The target is gluconokinase: MTRAVYVMGVSGSGKSETGHALAQALHAPFLDADDLHAPEAIEAMARGIPLTDTDRGPWLVRVRSAVDALCQEGQLDTIIVACSALRQAYRDVLRDTRTADVLFVYLAVERSVLESRLAVRQGHFMKAELLSSQLATLELPADEPQILTVPVQRDTSLEEVVQDILTRLR

The starting design is a 78-residue minibinder: SLHEEVKGLVDRYIEELENAGEPGSKLYRYARHFKRVLKKLKKILDESGDDDEKEEAAEIILVIAKASKKLEIQFRSQ

Structure prediction before any mutation:
């Protein structure tokens, strides 16, 4: 059965970069769930306006449906998906599948590191208000099944994050 | 409608996958799998009488097409 690995965390946690690098190391397909948002929702997030639950429902269903379509028939070993998945209810939607064994990798980035990363981002698309909203939305997955928590500190490199994940997937 | 726009594009997405990877490689096997999945979804666009089903298939096709364009990058080796 295919393993579907969701790389989760708030904006600025490095979900896409980690997901790409992990997929490359595993020779696995990569899906970025942000590519599934409507253009208007992408623009709103770039301005610091958070998504509503109404926007998230159809989006999560699209993410799960795409994963299910690729994971049918067991032809893939692994698929990597970058998805914020901040609430347990959202993770429960993604887990509700029979085509894949679902695992979440939570990038637990210290708040001071997140603030530093957002301060230097080009394009000024992430605002402090959005980070606060995402941190307030985040329900830590500590007591949920099939979670890998990866601590990310100021000096933790992308390569170290990826190697930690790879070691723990073995 | 989205499904009408995607119907005009999906054959191009499938065609782009036909030359991915060398025969016998993992990339080749995965590209053929993506092609099969896209062809199944294309049948929904062509044959379903249910517009909601066609819209869902079109959304999934776009996601898979984006992932398929990145396959070679994910399989690059030194």
């Amino acid at each position: 059965m295919t393993r579907a690995v969701y790389v989760m965390g708030v904006s600025g946690s490095g979900k896409s970069e980690t997901g790409h690098a992990l997929a490359q190391a595993l020779h696995a397909p990569f899906l970025d769930a942000d590519d599934l948002h409507a253009p208007e929702a992408i623009e709103a997030m770039a301005r610091g306006i958070p998504l509503t639950d109404t926007d998230r429902g159809p989006w999560l269903v699209r993410v799960r449906s795409a994963v299910d379509a690729l994971c049918q028939e067991g032809q893939l070993d692994t698929i990597i998906v970058a998805c914020s998945a901040l609430r347990q209810a959202y993770r429960d939607v993604l887990r509700d599948t029979r085509t894949a064994d679902v695992l979440f990798v939570y990038l637990a980035v210290e708040r001071s590191v997140l603030e530093s990363r957002l301060a230097v981002r080009q394009g000024h698309f992430m605002k402090a208000e959005l980070l606060s909203s995402q941190l307030a939305t985040l329900e830590l997955p500590a007591d949920e099944p099939q979670i890998l928590t990866v601590p990310v500190q100021r000096d933790t490199s992308l390569e170290e994050v990826v190697q930690d994940i790879l070691t723990r997937l073995r | 409608s989205l499904h009408e726009e995607v119907k005009g594009l999906v054959d191009r997405y499938i065609e782009e996958l036909e030359n991915a990877g060398e025969p016998g490689s993992k990339l080749y096997r995965y590209a053929r799998h993506f092609k099969r999945v896209l062809k199944k979804l294309k049948k929904i666009l062509d044959e379903s009488g249910d517009d909601d089903e066609k819209e869902e298939a079109a959304e999934i096709i776009l996601v898979i097409a984006k992932a398929s364009k990145k396959l070679e990058i994910q399989f690059r080796s030194q």

The binder's second and third helices lie across a nonpolar patch formed by the target's Pro29, Leu31, Leu70 and Leu76, bordered by charged residues including Arg62, Glu73 and Asp77. Every structure and binding change here is a computational prediction, not an observation. Each design mutates the best binder so far, the parent, and is compared with it.

Binder Tyr30 rests on target Pro29 and Leu76 and hydrogen-bonds to Asp77's backbone, while binder Val63 contacts target Leu31, Leu36 and Ala66. How would you characterise the binding outcome of Tyr30→Ile with Val63→Glu?

Result: Severely impaired predicted binding, with no reliable placement on the target. Burying a charge among leucines could be costly, as could losing tyrosine's ring and hydroxyl.

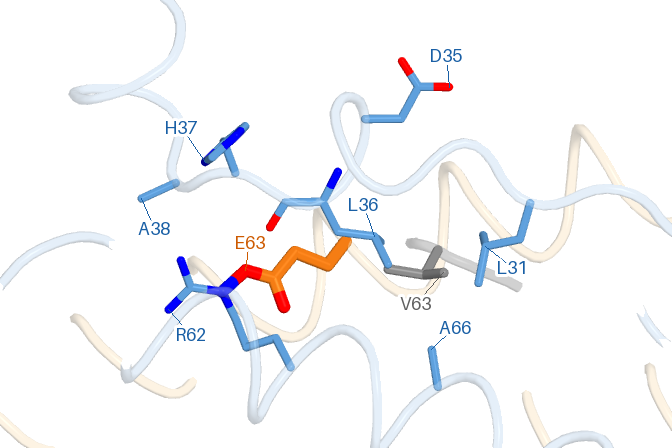
Val63→Glu near target Leu31, Leu36 and Ala66, with the old side chain gray, the new one orange and target residues blue. Each close-up shows one of several predicted models, with close polar atoms joined by dashes; the text counts only contacts that most of the models share.

Binder Arg29 hydrogen-bonds to the backbone of target Gln75, next to Tyr30's bond to target Asp77. Do Arg29→Lys and Tyr30→Phe weaken or strengthen binding?

Result: They weaken it, the model predicts. Phe30 still packs, but both hydrogen bonds vanish, and binder Lys26 loses its bonds to target Leu26, His27 and Asp77. These polar losses probably outweigh new backbone bonds from binder Gln74.

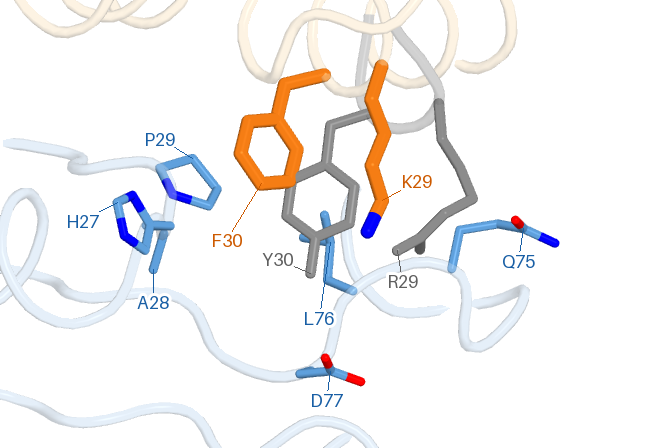
Tyr30→Phe and Arg29→Lys near target Pro29, Gln75, Leu76 and Asp77.

Binder Phe34 and Leu71 both touch target Pro29, and Phe34 also reaches target Leu70. What do Phe34→Ile and Leu71→Arg do to the interaction?

Result: They loosen the predicted interaction greatly, leaving no dependable arrangement. A smaller side chain and a new charge may each suit this nonpolar patch poorly.

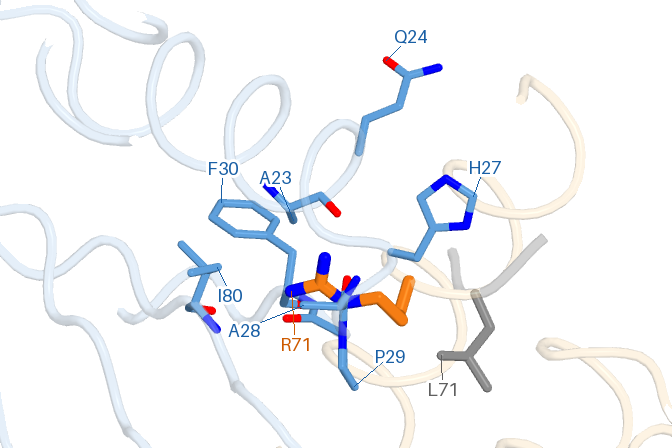
Leu71→Arg, overlaid on the parent's pose, near target His27, Ala28 and Pro29.

Binder Glu59 forms a salt bridge with target Arg62, and Leu71 sits against target Pro29. Is binding diminished in the Glu59→Asp, Leu71→Phe variant?

Result: Yes, predicted binding is sharply diminished. Yet Asp59 keeps the bridge, and Phe71 touches target His27, Ala28 and Pro29. The contacts do not explain so large a drop.

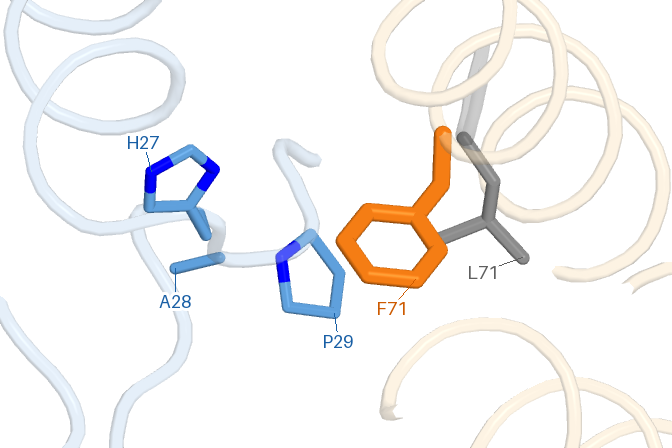
Leu71→Phe beside target His27, Ala28 and Pro29.

Binder Ile60 lies on target Ser65 and Ala66, whereas Ile73 only grazes target Gln24. What is the binding outcome of Ile60→Ser with Ile73→Gln?

Result: Essentially unchanged predicted binding, and the parent stays. Ser60 still touches Ala66 and Gln73 remains peripheral, suggesting that neither isoleucine's bulk is essential.

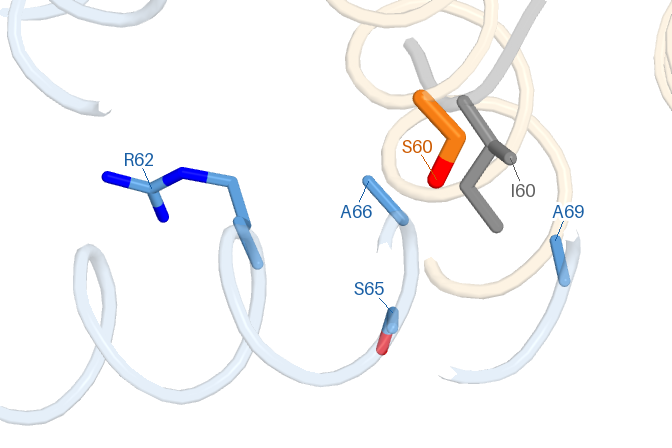
Ile60→Ser near target Ser65 and Ala66.

Binder Val37 contacts target Ala69. Binder Gln74 touches target Ala23 and hydrogen-bonds to His20 and Gln24's backbone. Do Val37→Met and Gln74→Asn weaken or strengthen binding?

Result: They weaken predicted binding. Met37 additionally reaches target Leu70, but Asn74 makes no lasting contact, perhaps because it is one carbon shorter. Binder Glu56 also loses its bond to target Ser65, so the cause is uncertain.

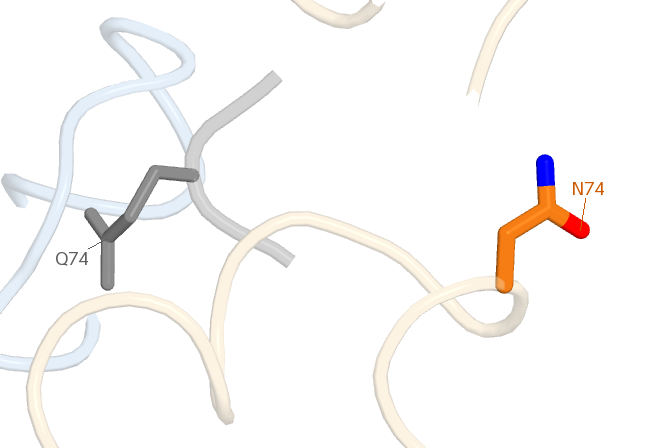
Gln74→Asn, with the parent overlaid on the new pose and no target residue near enough to draw.

Binder Phe34 spans target Pro29 and Leu70. What does Phe34→Asp alone do to the interaction?

Result: It loosens the modelled interaction drastically, and no credible complex emerges. The likely reason is that a small carboxylate cannot replace the ring's packing and pays to shed water between nonpolar neighbours.

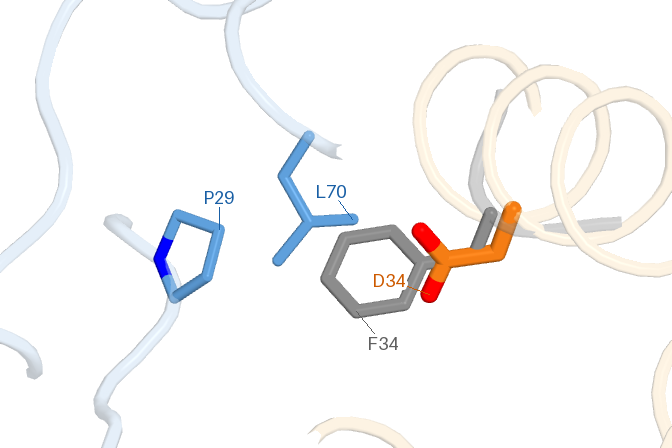
Phe34→Asp, overlaid on the parent's pose, beside target Pro29 and Leu70.

Binder His33 hydrogen-bonds to the backbone of target Leu70 and leans on Gln75 and Leu76. Is binding diminished in the His33→Phe variant?

Result: Yes, greatly diminished in the prediction, with no trustworthy docking. Phenylalanine keeps an aromatic ring but has no nitrogen to donate that hydrogen bond, which probably matters here.

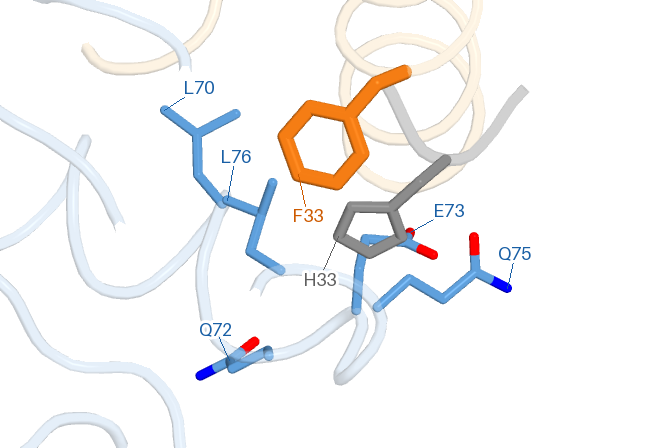
His33→Phe near target Leu70, Gln75 and Leu76.

Binder Leu27 has no consistent target contact, and Ala67 touches target Leu31. How would you characterise the outcome of Leu27→Tyr with Ala67→Met?

Result: Improved predicted binding, making this design the parent. Met67 reaches target Pro29 and Leu70, and binder Phe34 picks up target Leu76. Fuller nonpolar packing is a plausible reason, although Tyr27, still away from the target, could help indirectly.

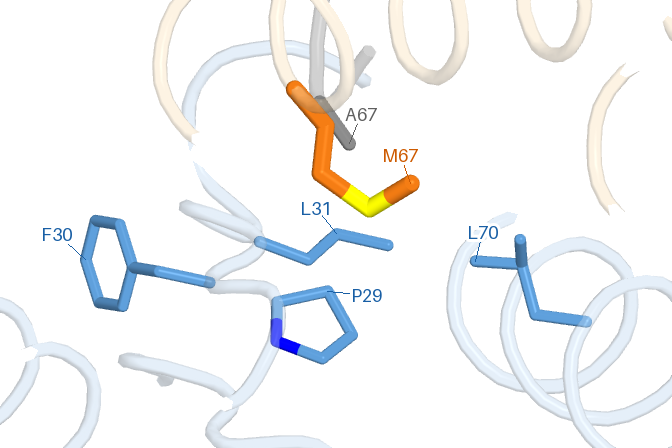
Ala67→Met among target Pro29, Leu31 and Leu70.

Binder Met67 now bridges target Pro29 and Leu70, while Phe75 rests on target His27. Do Met67→Val and Phe75→Leu weaken or strengthen binding?

Result: Neither; predicted binding is steady, and the parent is kept. Val67 touches target Pro29 and Leu31, and Leu75 retains His27. Smaller nonpolar side chains apparently suffice, so methionine's length may not be essential.

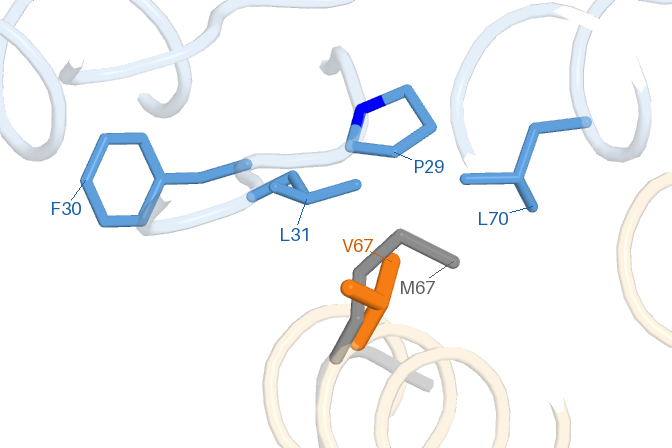
Met67→Val among target Pro29, Leu31 and Leu70.

In this parent, binder His33 still bonds to target Leu70's backbone and touches Gln75 and Leu76. What does His33→Phe do to the interaction here?

Result: It again loosens the predicted interaction severely, with no convincing placement. The parent's added packing seemingly cannot compensate for the missing hydrogen-bond donor.

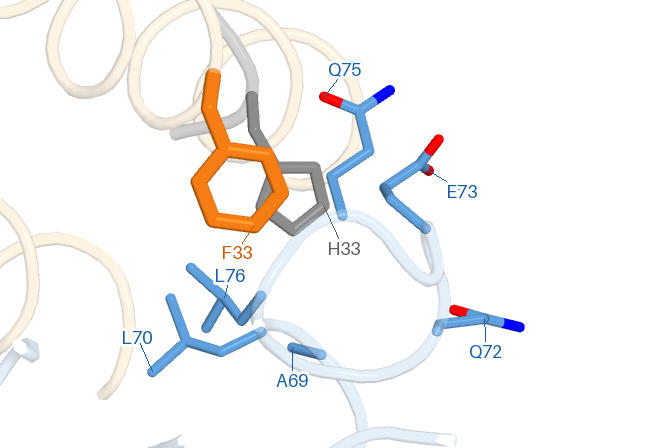
His33→Phe near target Ala69, Leu70, Gln75 and Leu76.

Binder Glu59 lies against target Arg62 and pairs with its charge. Is binding diminished in the Glu59→Tyr variant?

Result: No; predicted binding is enhanced, and this becomes the parent. Tyr59 packs against target Ala38 and Arg62, while binder Glu56 takes over the salt bridge. The ring probably adds contact surface without leaving the arginine unpaired.

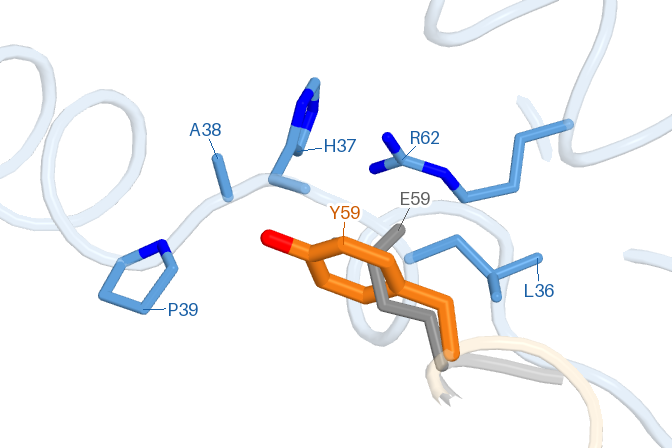
Glu59→Tyr near target Ala38 and Arg62.

Binder Gln74 now bonds to target Ala23's backbone and touches Gln24; Ser77 has no regular target contact. What is the binding outcome of Gln74→Glu with Ser77→Asn?

Result: About unchanged in the model, so neither is carried forward. Glu74 hydrogen-bonds to target His20 and keeps Gln24, while Asn77 stays uninvolved. One polar partner seems to substitute for another.

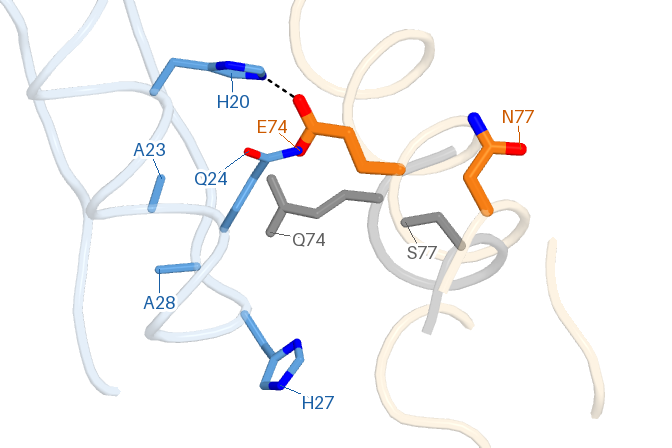
Gln74→Glu and Ser77→Asn near target His20, Ala23 and Gln24.

Binder His33 holds target Leu70's backbone and touches Gln75, and Tyr59 covers target Ala38 and Arg62. Do His33→Phe and Tyr59→Gln weaken or strengthen binding?

Result: They weaken predicted binding greatly. Phe33 touches target Leu70, Gln75 and Leu76 but lacks the hydrogen bond. Gln59 bonds to target Arg62 and the Leu36 and His37 backbones, while binder Lys26 and Glu56 lose their salt bridges. His33→Phe was damaging enough alone that Gln59's share is unclear.

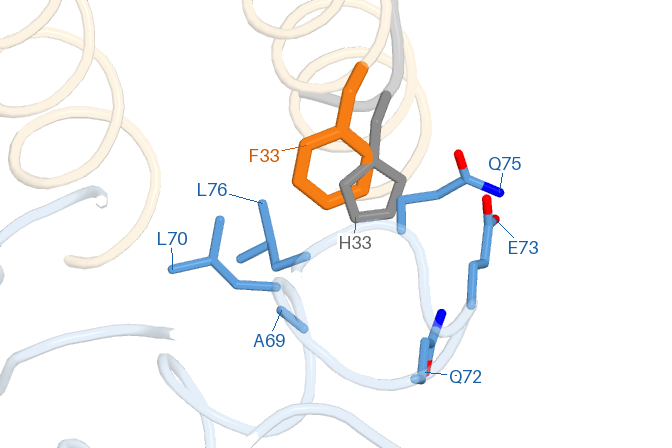
His33→Phe beside target Leu70, Gln75 and Leu76.

Binder Arg29 now only brushes target Gln75, and Gln74 engages target Ala23 and Gln24. What do Arg29→Glu and Gln74→Arg do to the interaction?

Result: Nothing notable; the predicted interaction holds, and the parent stays. Glu29 makes no stable contact, while Arg74 lies along target Ala23 and Gln24 and bonds to Ala28's backbone. Reach may matter more than charge at position 74.

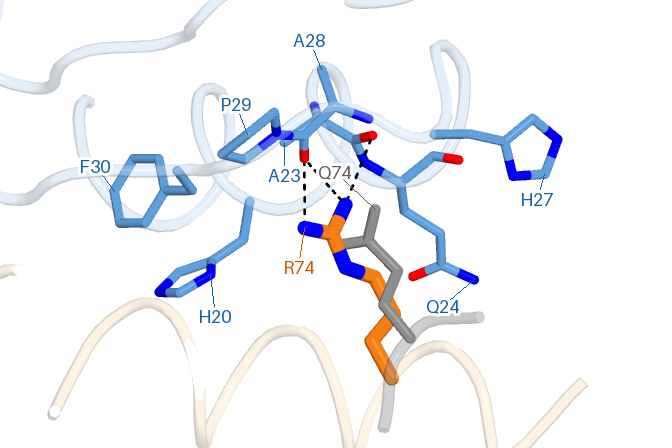
Gln74→Arg near target Ala23, Gln24 and Ala28.

The best design carries Leu27→Tyr, Glu59→Tyr and Ala67→Met, and is predicted to bind far better than the start, with a confidently modelled interface: SLHEEVKGLVDRYIEELENAGEPGSKYYRYARHFKRVLKKLKKILDESGDDDEKEEAAYIILVIAKMSKKLEIQFRSQ

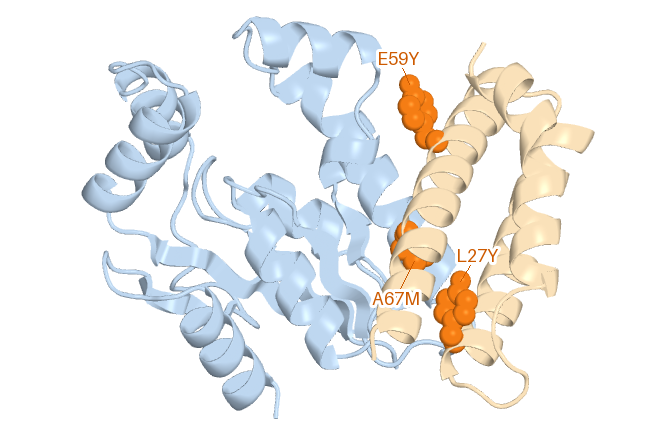
The final complex, with the target pale blue, the binder pale orange and side chains that differ from the start as orange spheres.

What, then, does this target want? The predictions favor a nonpolar centre, with binder Phe34, Val63, Ile64, Leu71 and methionine or valine at 67 covering target Pro29, Leu31, Leu36 and Leu70. Beside it, they favor histidine at 33 for target Leu70's backbone and tyrosine at 59 against target Ala38 and Arg62.

At the rim, the favored design keeps binder Tyr30 on target Leu76 and pairs charges: binder Lys26 with target Asp77, Arg36 and Lys40 with Glu73, Glu56 with Arg62, and Lys66 with Asp35. Position 74 appears to accept long polar side chains of either charge or none.

The predictions argue most directly against phenylalanine at 33 and aspartate at 34. Less certainly, since each came with another mutation, they discourage charge at 63 or 71, phenylalanine at 71, shortening 74 and removing the hydroxyl at 30.